# Nanobody swaps against an OmpA-like domain

The site on this OmpA-like domain-containing protein from Sphaerotilaceae poses a problem of mixed charge. Its strands and loops set acidic side chains beside arginines, with hydrophobic residues among them, so a binder group that pairs with one charge risks repelling a neighbour.

Target sequence: MVIAGPEAPLPPAQRTAIGPEDTTEPLVSEVVVSFPFGSAMLTAASRASIDAAASGDGIRRIDIRGRTDNVGPPAANDLLARQRAAAVAQYLRARHPHLAGAEVKVDGRGVCCYATENDTPEGRARNRRVEIAFERVPTDL

Starting nanobody: QLQLVESGGGLVQAGGSMRLSCAASRIINRYDVGWHRQAPGKQRELVAKIEGGSLQYADSVKGRFTISRDNTKNTVYLQMNSLKVEDTAVYYCAAKRRFGRDPYWGQGTQVTVSS

Folding the sequences together gives this model.
């Protein structure tokens, strides 16, 4: 198509309109907790973040994804990623027994799923993490 | 219903580059998003996805393809470099709510890499 003259106005219904988020969907909140190199131990700061995110009613599902940076053999990183996710799951079960009815999915994959580039110490530190998502439904009703 | 519309496909020479775009009809900032492809006679396979803060790539495209998103434009991109004939496929955009069972799919855009 050659565009040589003024563009004809489009009807409003034909323009690219972005609709609102669907308010009938369950609410999702996310928290990311960091880990030192080679460690699956939760820090006090990480436990505090998890506690804040896990508070309240209505949590139906929890998705826990453990990650690493790119340092070390892939099999060792997959194990470490699973250990980090498992540590979070165990902490939630022990510290937050009101979540016992929630469906918990635990996943750990090391060298696949980076948050940022691994070419700086800061980037690698950001990749050493667990990502936790909580799905909430409205209470009662 | 969420609609996804792919664009940017076409014919390209091996070794060339191409960028696919996927526009969403609803805000998908908190959706997991990705690109899949299906070559003739094969099953649809994951190419790249963004899950929360994580990026994932199929081994066959690592280092050549880059997925990205622009939340202000509500659009997902796939930059494809160093294209090979085996990259020929229909490419589909996908978006899924974090805890949803099934993704929403676009109609697909054909990518043909000629030697």
């Amino acid at each position: 198509m050659v565009i040589a003259g003024p563009e004809a106005p489009l009807p409003p219904a034909q323009r690219t309109a972005i609709g609102p988020e669907d308010t009938t969907e369950p609410l999702v909140s996310e928290v990311v907790v960091s880990f030192p190199f080679g460690s699956a131990m939760l820090t006090a700061a990480s436990r505090a973040s998890i506690d804040a995110a896990a508070s309240g009613d209505g949590i139906r599902r929890i998705d826990i994804r453990g990650r690493t940076d790119n340092v070390g053999p892939p099999a060792a990183n997959d194990l470490l990623a699973r250990q980090r996710a498992a540590a979070v799951a165990q902490y939630l079960r022990a510290r937050h027994p009101h979540l016992a009815g929630a469906e918990v999915k635990v996943d750990g994959r090391g060298v696949c799923c980076y948050a940022t580039e691994n070419d700086t110490p800061e980037g690698r530190a950001r990749n050493r993490r667990v990502e936790i998502a909580f799905e909430r439904v409205p209470t009662d009703l | 219903q969420l609609q996804l519309v792919e664009s940017g496909g076409g014919l390209v020479q091996a070794g060339g580059s191409m960028r696919l775009s996927c526009a969403a009809s609803r805000i998908i900032n908190r959706y997991d998003v990705g690109w899949h492809r299906q070559a003739p006679g094969k099953q649809r396979e994951l190419v790249a996805k963004i899950e929360g803060g994580s990026l994932q790539y199929a081994d066959s495209v690592k280092g050549r393809f880059t997925i990205s998103r622009d939340n202000t434009k509500n659009t997902v991109y796939l930059q494809m470099n160093s294209l090979k004939v085996e990259d020929t496929a229909v490419y589909y955009c996908a978006a899924k709510r974090r805890f949803g069972r099934d993704p929403y799919w676009g109609q697909g855009t054909q990518v043909t890499v000629s030697s």

All structures and binding effects here are computed predictions, not measurements. Numbering is sequential along each chain rather than by an antibody scheme.

Initially, the nanobody's CDR1 touches target V28, while its D32 and E51 form salt bridges with target R65. CDR2 also meets the target loop around C113, and CDR3 contacts several acidic residues and a patch of strand surface. Each trial alters the incumbent, the best design so far, and is judged against it.

## Trial 1: F99->G

With F99->G in CDR3, the nanobody is expected to be a far weaker binder. F99 lies against target V28, R61, I62, D63, A133, F134 and E135, and its backbone hydrogen-bonds to R61. The glycine variant has no reliable pose, plausibly because losing the ring uncovers this broad patch and loosens the loop.

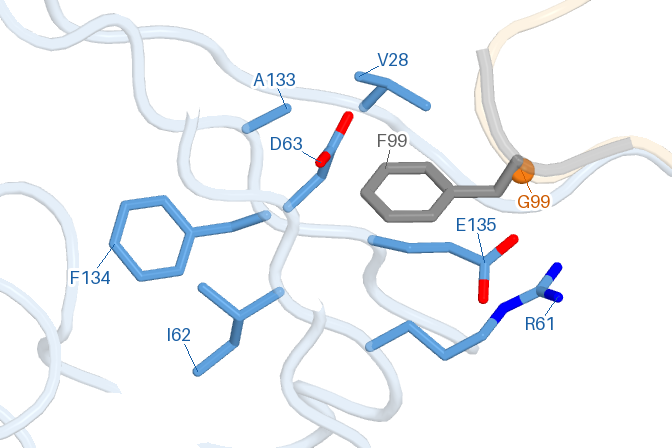
F99->G on the earlier pose, with the old residue gray, the new one orange, and target V28, R61, D63 and F134 among those in blue. Each close-up shows one of several predicted models, with close polar atoms joined by dashes; the description keeps to bonds found in a majority of the models.

## Trial 2: S54->K

S54->K in CDR2 is expected to give a much weaker binder. The serine hydrogen-bonds to target R67, R129 and E131 and to the backbone of C113, against which it also rests. The variant cannot be placed with confidence, but a long, positive side chain probably fits poorly beside two arginines.

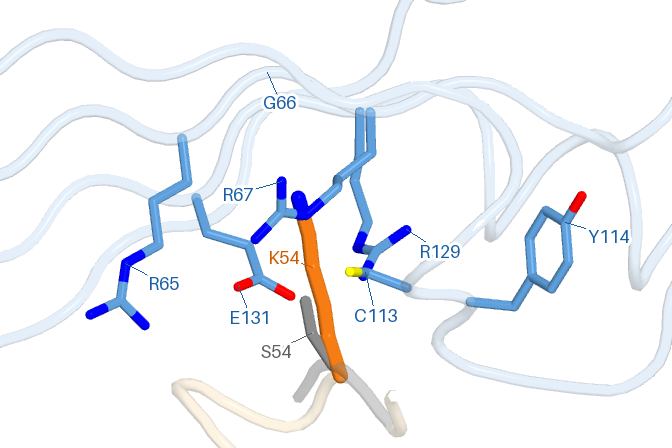
S54->K on the earlier pose, near target R67, C113, R129 and E131.

## Trial 3: F99->Y

A far weaker binder is also expected from F99->Y. Tyrosine keeps the ring that covers target V28 and A133, adding only a hydroxyl. That group may lack room or be costly to bury, though the pose is too uncertain to tell.

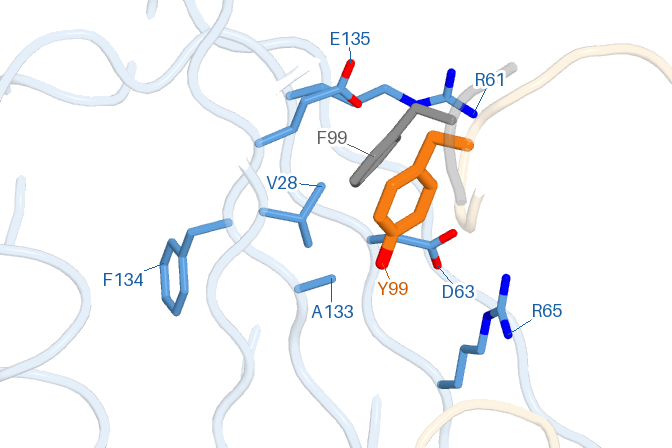
F99->Y beside target V28, R61, D63 and A133.

## Trial 4: R98->I

The CDR3 swap R98->I is expected to make a weaker binder. R98 forms salt bridges with target E30 and D63 and leans on V28, A133 and R65, despite sharing R65's charge. Isoleucine yields no dependable pose, and its hydrophobic bulk presumably cannot replace the charge pairing.

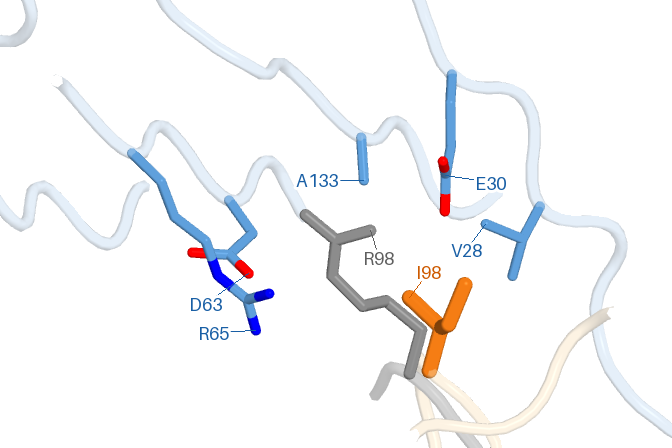
R98->I on the earlier pose, with target E30, D63 and R65.

## Trial 5: R98->G

R98->G likewise leaves a design expected to be a weaker binder. Glycine can supply neither the packing nor the salt bridges to target E30 and D63, and its placement is unresolved. Since bulky and minimal replacements both fall short, lost charge is a likely common cause.

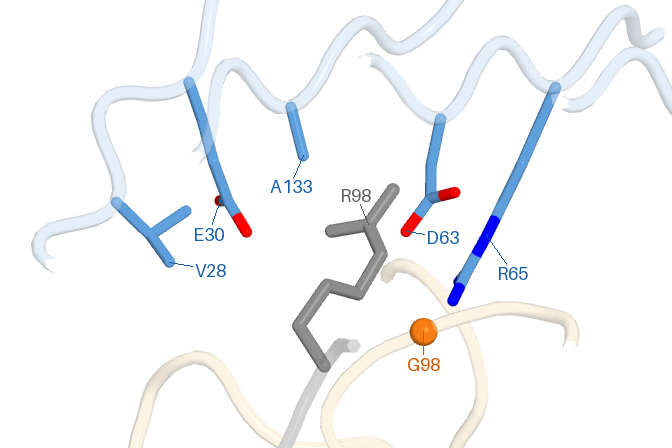
R98->G near target V28, E30 and D63.

## Trial 6: G53->E

With G53->E in CDR2, the design is expected to be a stronger binder, and it replaces the start as incumbent. Glycine only grazes target Y114, A115, R129 and E131, whereas E53 hydrogen-bonds through its backbone to E131. The pose shifts, and binder Y31 gains a hydrogen bond to target E25. These gains appear to outweigh placing a carboxylate near the negative E131.

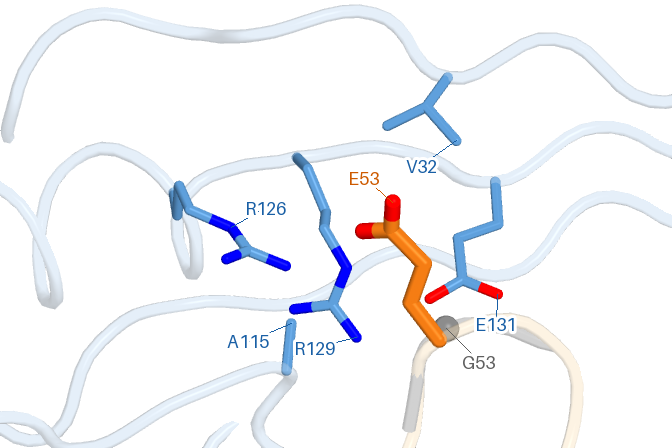
G53->E with the old binder overlaid on the new pose, near target V32, R129 and E131.

## Trial 7: F99->N

F99->N is expected to produce a far weaker binder. A small polar amide replaces the ring spanning the target strands around V28, I62 and F134, and no trustworthy pose emerges. Together with glycine and tyrosine, this suggests that the patch needs both the shape and the nonpolar character of phenylalanine.

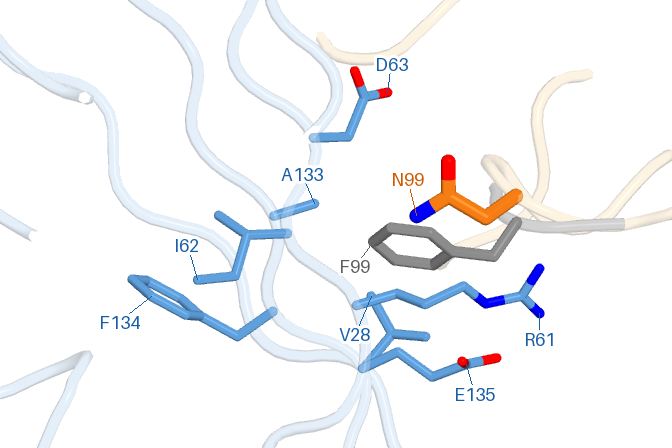
F99->N on the earlier pose, facing target V28, I62, A133 and F134.

## Trial 8: D102->V

After D102->V in CDR3, the nanobody is expected to be about as strong a binder as before, so the incumbent stays. The pose moves, but neither residue holds a steady contact with the target, which may be why removing the charge matters little.

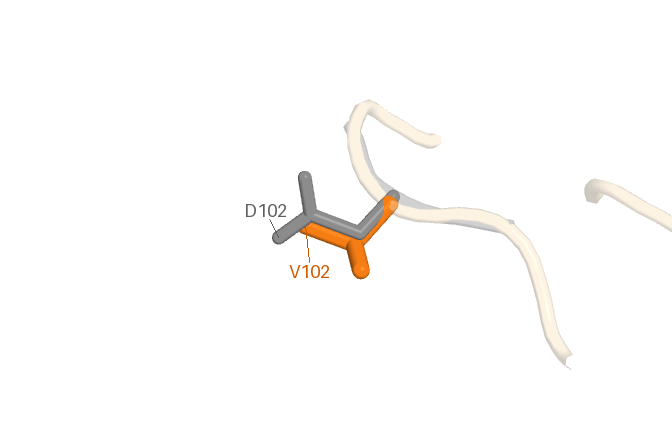
D102->V with the old binder overlaid on the new pose and no target residue close enough to draw.

## Trial 9: E53->Q

A stronger binder is expected from E53->Q, which is carried forward. In a shifted pose, glutamine keeps the backbone hydrogen bond to target E131 and now also packs against that residue. The neutral amide has glutamate's reach, so relief of charge repulsion is the likely benefit.

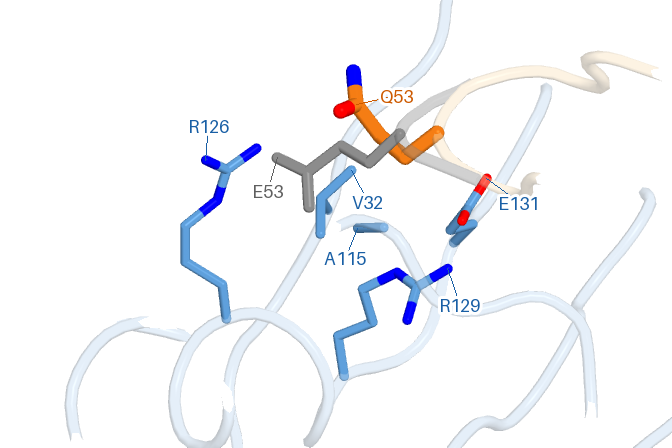
E53->Q beside target V32, R129 and E131.

## Trial 10: R30->S and Q56->D

Together, R30->S in CDR1 and Q56->D in CDR2 are expected to make a stronger binder, and both enter the incumbent. Binder R30 by now only brushes target V28, while S30 settles against it. Q56 rests on target C113, whereas D56 scarcely reaches C112 or C113. The pose shifts, and binder E51 gains packing against target R65. Neither swap is tested alone, so the credit cannot be assigned.

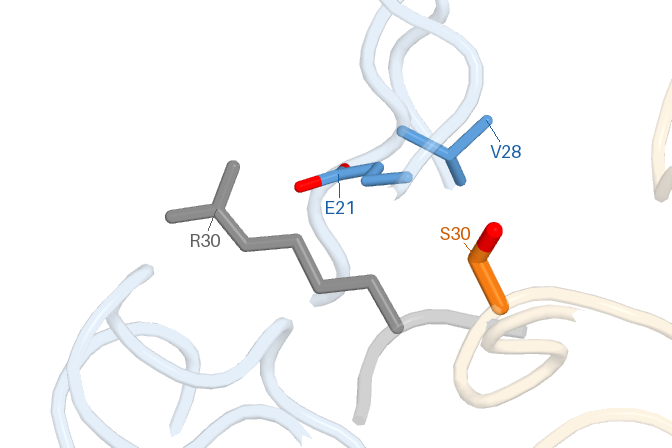
R30->S with target E21 and V28.

## Trial 11: Q53->N

Q53->N is expected to yield a weaker binder, so glutamine stays. In the incumbent, Q53 lies against target V32 and E131 and makes its backbone hydrogen bond to E131. Asparagine merely skims these residues and their neighbours, and binder E51 loses its packing against target R65. One methylene shorter, the amide probably lacks the necessary reach.

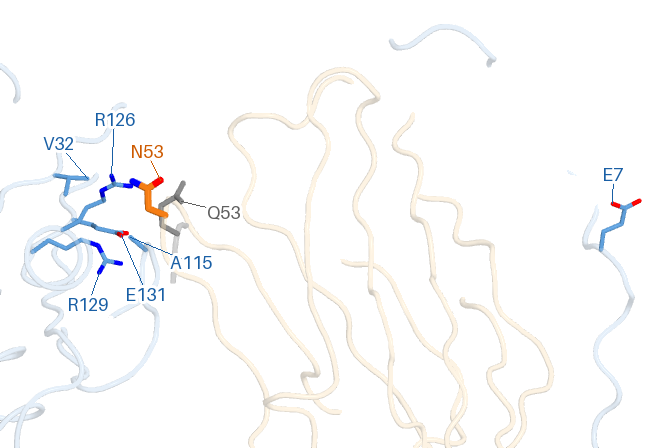
Q53->N near target V32, A115, R129 and E131.

## Trial 12: G52->M

The design carrying G52->M in CDR2 is expected to be a stronger binder and becomes the incumbent. Glycine hardly meets target E30 and E131, while methionine packs against both. Its flexible, uncharged side chain plausibly covers the glutamates' methylene groups without adding repulsion.

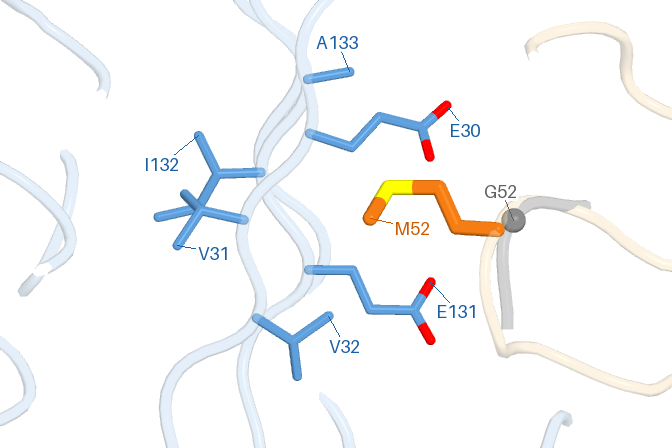
G52->M beside target E30, V32 and E131.

## Trial 13: S54->R

With S54->R, a far weaker binder is expected. The incumbent's serine hydrogen-bonds to target R67, R129 and E131 and sits against C113, but the variant finds no convincing pose. As with lysine, crowding and added positive charge probably disrupt this network.

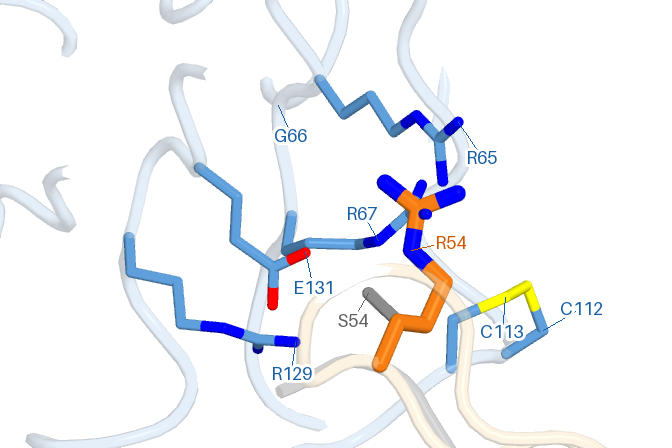
S54->R on the earlier pose, among target R67, C113, R129 and E131.

## Trial 14: L55->I and R98->A

Pairing L55->I in CDR2 with R98->A is expected to give a weaker binder, and neither is kept. L55 makes backbone-to-backbone hydrogen bonds with target C113 and Y114; in the shifted pose, I55 retains only the Y114 bond. A98 packs against target V28 but gives up the salt bridge to target E30. Either loss could contribute, although the earlier swaps at 98 make the missing charge a reasonable suspect.

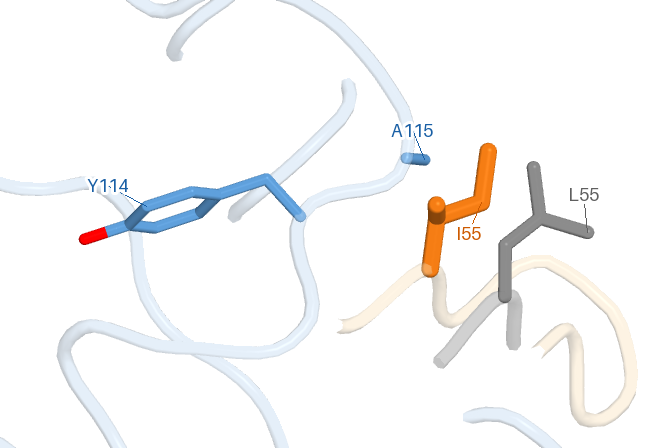
L55->I beside target Y114 and A115.

## Trial 15: S54->Y and L55->V

The variant combining S54->Y and L55->V is expected to be a much weaker binder, leaving the incumbent in place. Its contacts cannot be reliably modelled. Tyrosine may overcrowd the serine's site among target R67, R129 and E131, while beta-branched valine may disturb backbone pairing with target C113 and Y114. The two effects cannot be separated.

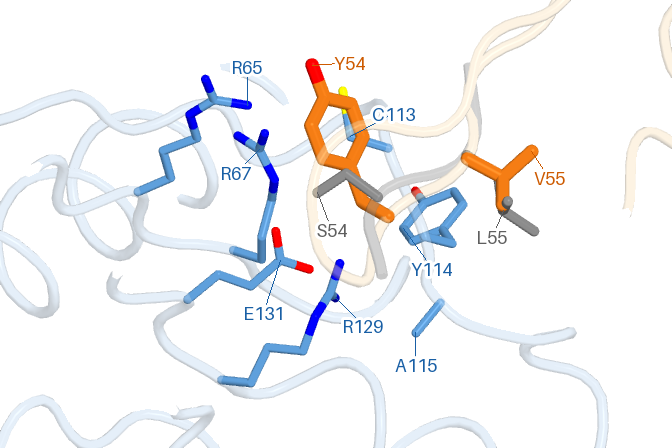
S54->Y and L55->V on the earlier pose, with target R67, C113, Y114 and E131.

## The resulting design: R30->S, G52->M, G53->Q and Q56->D

The best design overall is the incumbent from trial 12. Its modelled interface is confident, and it is expected to be a far stronger binder than the start.

Final sequence: QLQLVESGGGLVQAGGSMRLSCAASRIINSYDVGWHRQAPGKQRELVAKIEMQSLDYADSVKGRFTISRDNTKNTVYLQMNSLKVEDTAVYYCAAKRRFGRDPYWGQGTQVTVSS

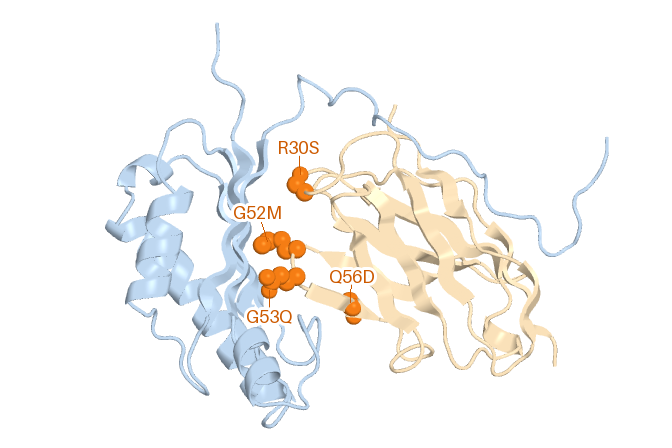
The whole final complex, with the target pale blue, the binder pale orange and side chains that differ from the start as orange spheres.

## What this target wants

The predictions favor two anchors on the binder: phenylalanine at 99, covering the target strands around V28 and A133, and a small hydrogen-bonding serine at 54, among target R67, R129 and E131. They also favor arginine at 98, paired with target E30. Supporting contacts join binder Y31 and R97 to target E25, binder E51 to target R65, and the backbone of binder L55 to target C113 and Y114.

Near target E131, the predictions favor long, uncharged side chains, with methionine at binder position 52 and glutamine at 53. Binder S30 and D56 are supported only as a pair. The choices to avoid are smaller or more polar residues at 99, long positive ones at 54, loss of the charge at 98, and short side chains at 53.